A small alanine, set in a helix of the target, sat ringed by a tyrosine, a tryptophan, a threonine and a leucine from the binder. The target was a bacterial GntR C-terminal domain-containing protein, and the binder was a 122-residue nanobody. Nobody measured binding here: every structure and outcome came from a prediction model.

Target sequence: MAENKIIVNAPISVGELMDKISILKIKKKNITDEKKLLFINEELQLLSSTLNAVVQDNKINEFLDKLIEVNSKLWKIEDDIRLCERNKKFNQHFIDLAREVYITNDKRTDIKLAINNHFGSTLVEVKSYIKY

Starting nanobody: EVQLLESGGGEVQPGGSLRLSCAASGFTISTADMSWYRQAPGKQREWVSTIIAVGILLYAESVKGRFTISRDNAKNTLYLQMSSLRAEDTAVYYCAKLGPKDVDHFSSDRSWGQGTLVTVKP

In silico complex, binder last:
């Protein structure tokens, strides 16, 4: 069978789990390769079943929508930055995109922290914030 | 009509073992994600273990290595084999059928049994 693979079981927070699910949903919407979609759907089903089992709160969808929004923005920024690189255009637009990467990643981090606080996830994430 | 009936609870000494059963009716157990939850007095209900419909087993860290979830599809019955029991395992244990999962919209709906009491005496 082509499905023989090693699975690693590692502790992750609920925020990390939901972040992974949000990214898989974005990939499912944007990827058309049938083989890649099979892998995406298999992982999405497994992680979604895991999340559904461990949390019993209707706030899941609200938090997941927030993660999808921020990760969709990051997906778009990644595409736009690759266009700048291909065209060798490192102008103000490129600078704006580069700034949006870490501004948007900071929002993503805040959403993951809010998820962890809401669901009481015990993994401690140590961060150094340089305010800007 | 989904019905879940837990049994097998009782009193046990620390280090002891119990096997909980959950007889399911109104659906085929192998088509659903099935879980055990527990609720100690004065505490929120907490997740213990899940068997995903395709057979993958999931465990809360607090019970990993001591508890084993399984099902008997011919008997339409879910089991929780508990060993090396500790005082903190004292709780009412609930069997649950998780609602259909929709990857586009999560539902918190569960079908619950009535529960079976497990008491681990000091």
């Amino acid at each position: 069978m082509a499905e023989n693979k090693i699975i690693v079981n590692a502790p992750i927070s609920v925020g990390e789990l939901m972040d992974k699910i949000s990214i898989l949903k974005i990939k499912k919407k944007n990827i058309t390769d049938e083989k890649k979609l099979l892998f995406i759907n298999e992982e999405l089903q497994l992680l979604s079943s895991t999340l559904n089992a461990v949390v019993q709160d209707n706030k899941i969808n609200e938090f997941l929508d927030k993660l999808i929004e921020v990760n969709s923005k990051l997906w778009k920024i990644e595409d736009d930055i690759r266009l700048c690189e291909r065209n060798k255009k490192f102008n103000q637009h490129f600078i704006d995109l580069a700034r949006e990467v870490y501004i948007t990643n900071d929002k993503r981090t805040d959403i993951k922290l809010a998820i962890n606080n809401h669901f009481g996830s015990t993994l401690v994430e140590v961060k150094s914030y340089i305010k800007y | 009509e989904v019905q879940l009936l837990e049994s097998g609870g009782g009193e046990v000494q620390p280090g002891g073992s119990l096997r909980l059963s959950c007889a399911a009716s109104g659906f085929t157990i192998s088509t659903a994600d099935m879980s055990w939850y527990r609720q100690a007095p004065g505490k929120q209900r907490e997740w213990v273990s899940t068997i995903i419909a395709v057979g993958i087993l999931l465990y809360a860290e607090s019970v990993k290595g001591r508890f084993t979830i399984s099902r008997d599809n011919a008997k339409n019955t879910l089991y929780l084999q508990m060993s090396s029991l500790r005082a903190e395992d004292t709780a009412v244990y609930y069997c649950a059928k998780l609602g259909p999962k929709d990857v586009d919209h999560f539902s918190s709906d569960r079908s619950w049994g009535q529960g079976t009491l497990v008491t681990v005496k000091p």

With each chain numbered sequentially, that alanine was Ala53, and its binder neighbours were Tyr37, Trp47, Thr50 and Leu98. The nanobody's third binding loop, CDR3, supplied much of the remaining interface, with Phe106 lying against target Ser48, Leu51, Asn52, Ile60 and Leu64. Each variant was compared with the baseline, the best design up to that point.

The first variant changed binder leucine 58 to serine and leucine 98 to tyrosine. Predicted binding was diminished. In the baseline, Leu58 in CDR2 had rested on target Thr50, and Leu98 in CDR3 on target Ala53. The variant could not be placed reliably on the target, so its contacts offered no explanation, and neither mutation could be singled out.

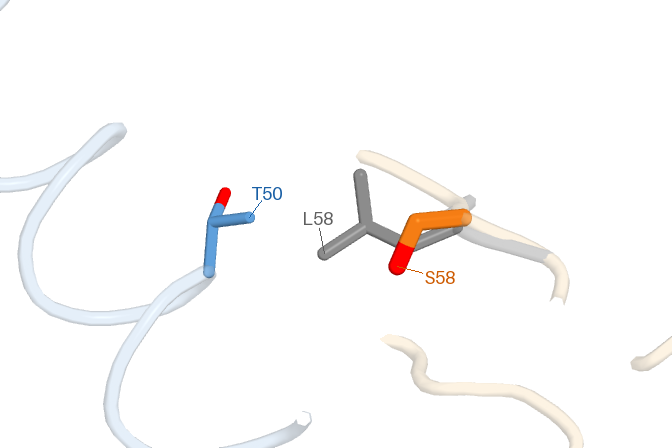
Leucine 58 to serine near target Thr50, overlaid on the baseline pose, with the old side chain gray, the new one orange and target residues blue. Throughout, dashed lines are the polar contacts of just the one model drawn; only those that persist from model to model count as bonds in the text.

For binder serine 35 to glycine, in CDR1, the prediction was worse. The serine had only grazed target Ala53, and the glycine variant had no trustworthy pose. Glycine removes the side chain and frees the backbone, so the serine may have helped hold the local shape.

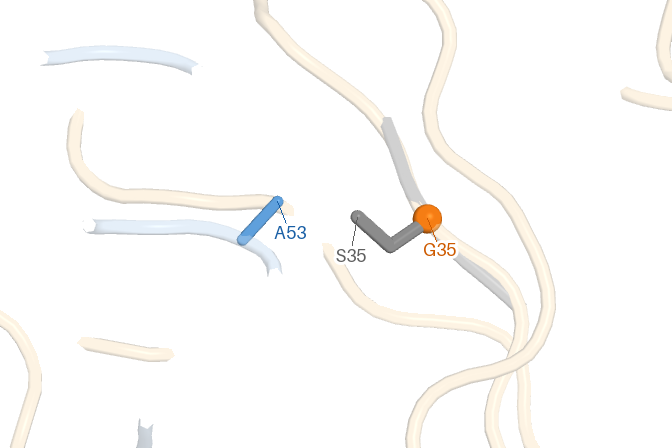
Serine 35 to glycine near target Ala53, overlaid on the baseline pose.

Changing binder isoleucine 52 to leucine shifted modelled binding favorably, and this became the baseline. Both versions of this CDR2 residue lay against target Ser49, so the contacts did not explain the gain. Leucine branches farther from the backbone, which may have suited the helix surface.

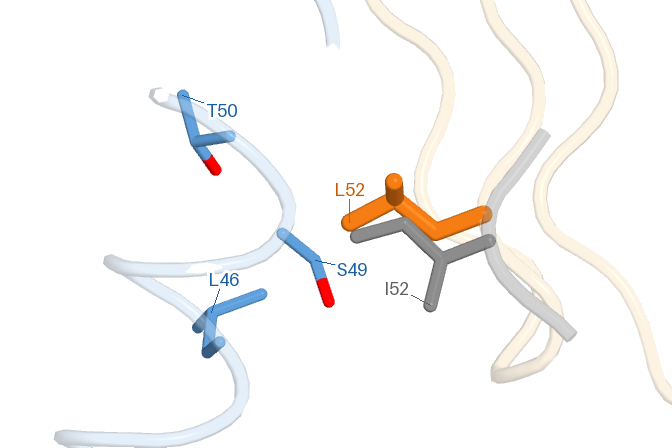
Isoleucine 52 to leucine beside target Leu46, Ser49 and Thr50.

With binder lysine 101 to valine, the computed interface was better, and the mutation was carried forward. In the baseline, this CDR3 lysine had merely brushed target Gln45, whereas valine settled against target Ser48 and Asn52. Binder Ser108 also gained a hydrogen bond to Asn52, and binder Arg110 came to rest on target Gln56. A compact side chain plausibly fitted the helix better than a long, flexible, charged one.

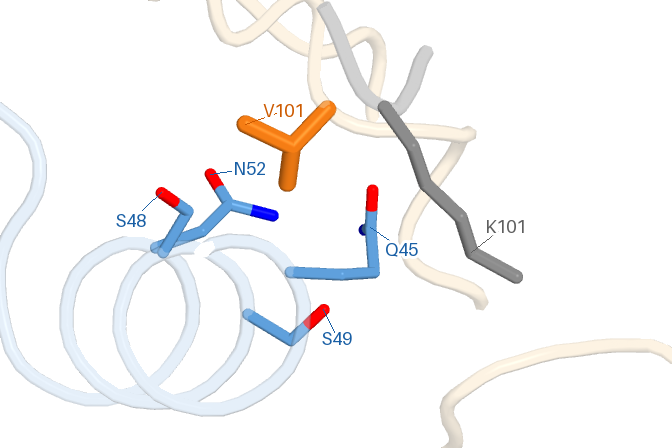
Lysine 101 to valine beside target Gln45, Ser48, Ser49 and Asn52.

Carrying serine 35 to isoleucine, the binder was predicted to attach far less firmly. Isoleucine pressed on target Ala53, which serine had hardly reached, while binder Leu98 traded Ala53 for target Asn52. Binder Val101 picked up target Ser49, but binder Arg110 lost its hydrogen bond to the backbone of target Val55. The added bulk probably crowded an occupied patch. Since glycine had also fared worse, position 35 seemed to need a small side chain.

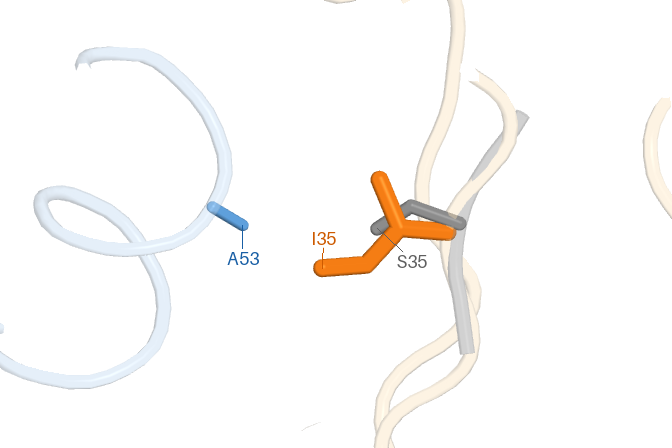
Serine 35 to isoleucine beside target Ala53.

Next came binder aspartate 104 to asparagine, in CDR3. Predicted binding was essentially unaffected, and aspartate stayed. Both residues only skimmed target Lys25, suggesting that the negative charge contributed little in this baseline.

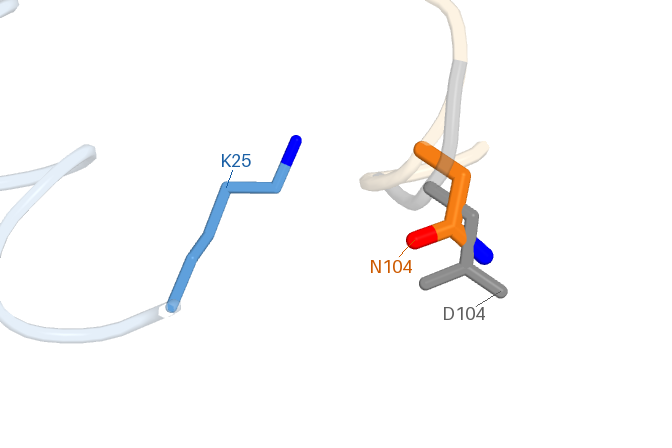
Aspartate 104 to asparagine beside target Lys25.

For binder aspartate 104 to glutamate, the prediction was no real difference, so aspartate was again retained. The longer side chain exchanged a glancing contact with target Lys25 for a salt bridge with target Lys28. Charge pairs often yield little net benefit, because both partners give up interactions with water.

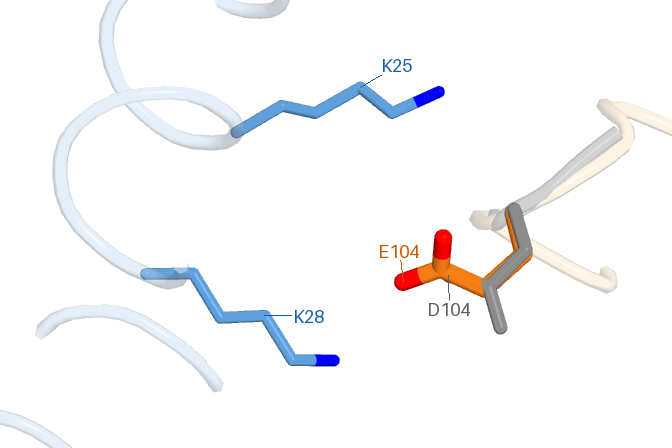
Aspartate 104 to glutamate beside target Lys25 and Lys28.

Placing binder valine 101 to lysine and histidine 105 to tyrosine in the baseline shifted modelled binding unfavorably. Tyrosine, also in CDR3, leaned on target Asn61, which histidine had scarcely met. Lysine formed a hydrogen bond to target Ser49 but gave up valine's packing on Ser48 and Asn52, and the contacts that binder Ser108 and Arg110 had gained with valine disappeared. The earlier single mutation at 101 made lysine the likelier cause.

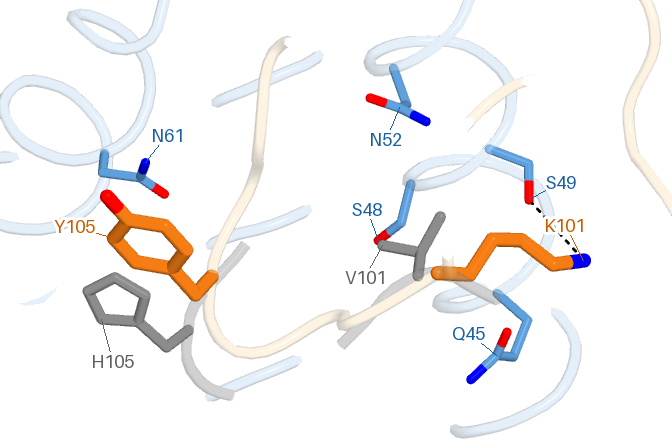
Valine 101 to lysine and histidine 105 to tyrosine, with target Gln45, Ser48, Ser49, Asn52 and Asn61.

With binder histidine 105 to tyrosine and serine 108 to glycine, the computed interface was better, and both joined the baseline. Tyrosine again lay against target Asn61, while glycine gave up serine's hydrogen bond to target Asn52. Along CDR3, Val101 gained packing on target Ser49, Val103 reached target Gln45, and Asp104 formed a salt bridge with target Lys25, although binder Asp33 lost its hydrogen bond to Ser49. The loop may have reseated itself, but the credit belonged to the pair.

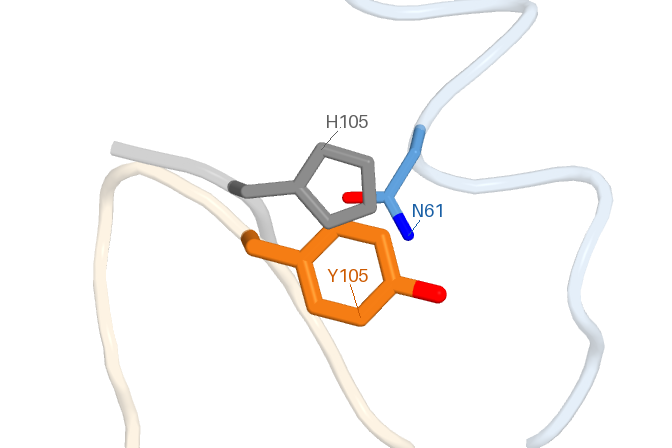
Histidine 105 to tyrosine beside target Asn61.

Another variant combined binder leucine 98 to lysine with arginine 110 to histidine. Predicted binding was greatly diminished. Lysine left target Ala53 and hydrogen-bonded to the side chain and backbone of Asn52. Arginine had bonded to target Asn52 and Gln56, whereas histidine held no consistent contact. Binder Trp47 also lost its packing on Ala53. The new bonds apparently could not repay these losses, though the two mutations' effects could not be separated.

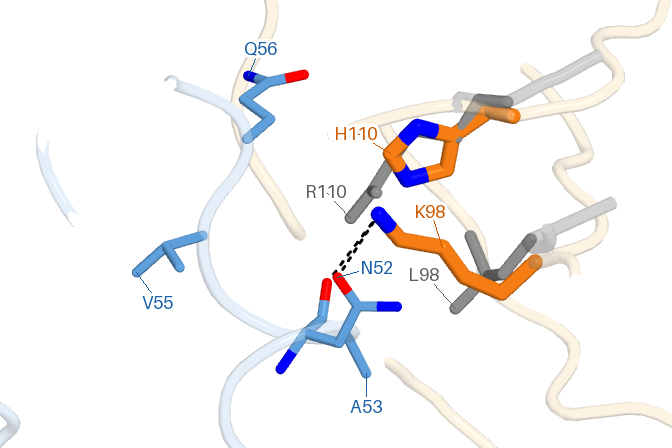
Leucine 98 to lysine and arginine 110 to histidine, with target Asn52, Ala53, Val55 and Gln56.

For binder leucine 58 to isoleucine, the prediction was about the same, and leucine stayed. Both rested on target Thr50, suggesting that either hydrophobic shape would serve. Binder Val103 lost touch with target Gln45 at no evident cost.

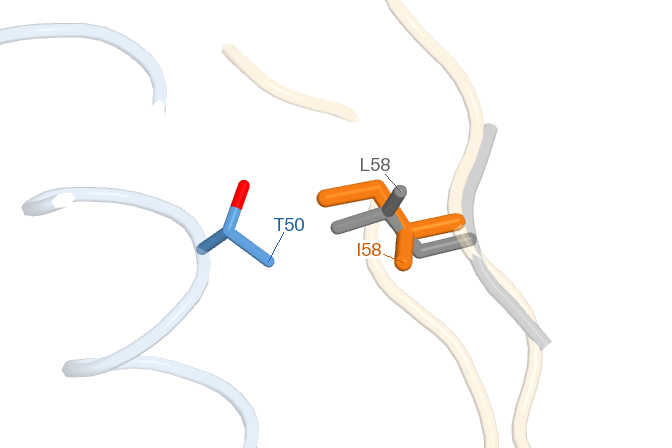
Leucine 58 to isoleucine beside target Thr50.

Introducing binder valine 103 to isoleucine and glycine 108 to arginine shifted modelled binding sharply for the worse. Isoleucine kept the backbone hydrogen bond to target Lys25 and the packing on Leu44, but lost Gln45. Arginine only brushed target Gln56, as glycine had brushed Asn52, and binder Asp104 lost its salt bridge. These modest changes did not fully explain so large a drop, and either mutation could have disturbed the loop.

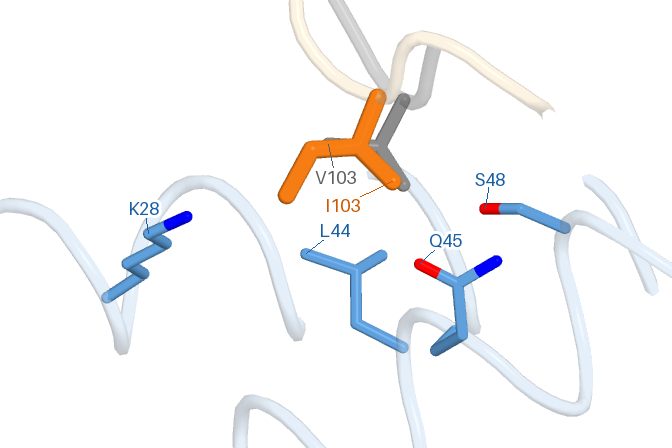
Valine 103 to isoleucine beside target Lys28, Leu44, Gln45 and Ser48.

With binder tyrosine 105 to lysine, the computed interface was worse. Lysine made only slight contact with target Asn61, and neighbouring Asp104 lost its salt bridge with target Lys25. Tyrosine's broad ring probably offered the flat amide of Asn61 a better surface than lysine or the smaller histidine did.

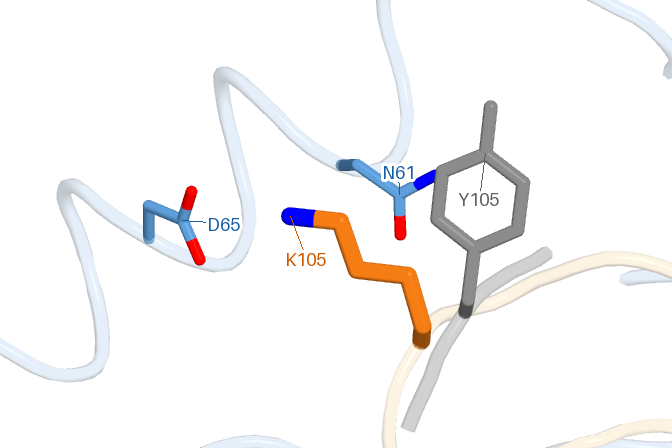
Tyrosine 105 to lysine beside target Asn61 and Asp65.

Carrying glycine 99 to leucine and valine 103 to tryptophan, the binder was expected to attach much less firmly. Leucine, like glycine, hardly touched target Asn52. Tryptophan kept valine's contacts and added target Lys28 and Asn41. In the binder, Asp33 regained its hydrogen bond to target Ser49, while Asp104 lost its salt bridge. Bulk at either position may have strained CDR3 despite the wider contact.

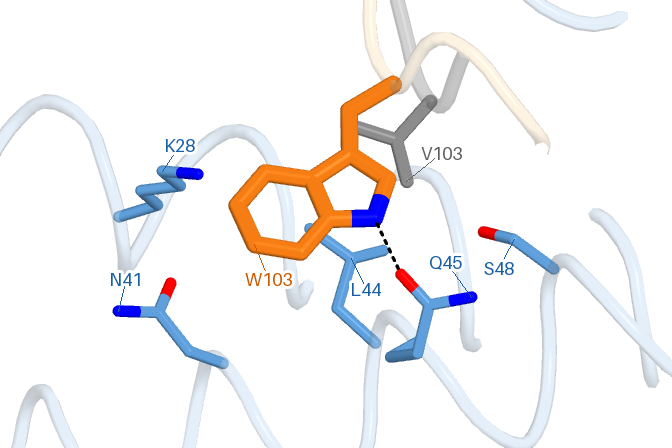
Valine 103 to tryptophan beside target Lys28, Asn41, Leu44, Gln45 and Ser48.

Binder leucine 98 to arginine was then examined. Predicted binding was strongly diminished. Arginine abandoned target Ala53, lay against Asn52 and hydrogen-bonded to the backbones of Ser49 and Asn52. Binder Tyr37, Val101 and Ser107 gained hydrogen bonds too. This single mutation suggested that a snug nonpolar fit on Ala53 mattered more than added polar bonds, consistent with the paired variants carrying lysine or tyrosine here.

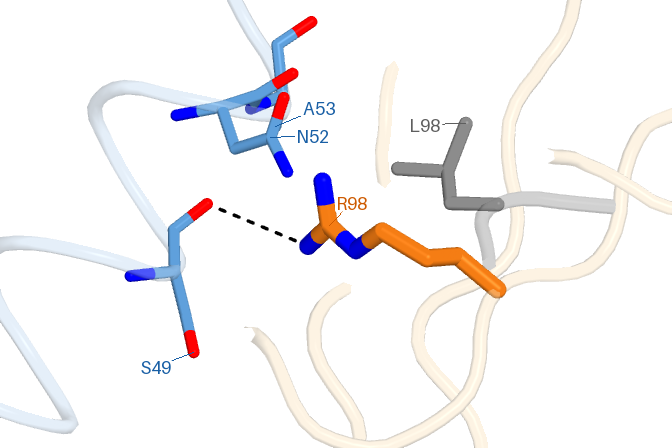
Leucine 98 to arginine beside target Ser49, Asn52 and Ala53.

The best design overall carried isoleucine 52 to leucine, lysine 101 to valine, histidine 105 to tyrosine and serine 108 to glycine. It was predicted to be far better than the start, with moderate confidence in its modelled interface.

Final nanobody: EVQLLESGGGEVQPGGSLRLSCAASGFTISTADMSWYRQAPGKQREWVSTILAVGILLYAESVKGRFTISRDNAKNTLYLQMSSLRAEDTAVYYCAKLGPVDVDYFSGDRSWGQGTLVTVKP

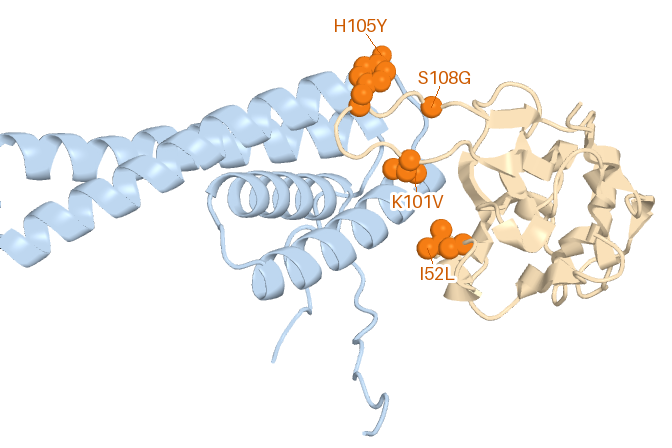
The final complex, with the target pale blue, the binder pale orange and the side chains that differ from the start as orange spheres.

Against this target, the predictions favored a binder that enclosed target Ala53 with Tyr37, Trp47, Thr50 and a nonpolar Leu98, keeping a small serine at nearby position 35. In CDR2, they favored leucine at 52 and accepted leucine or isoleucine at 58, with the unvaried Ile56 resting on target Leu46.

In CDR3, they favored a compact valine at 101 and an aromatic tyrosine at 105 paired with glycine at 108. Gly99, Val103 and the hydrogen-bonding Arg110 looked worth keeping, though they were changed only in pairs, and the extensively packed Phe106 was never varied. Position 104 tolerated an acid or an amide in the baseline where it was tested. The predictions argued against long, positively charged side chains at 98, 101 and 105, against glycine or bulk at 35, and against trading the packing around target Ala53 for extra hydrogen bonds.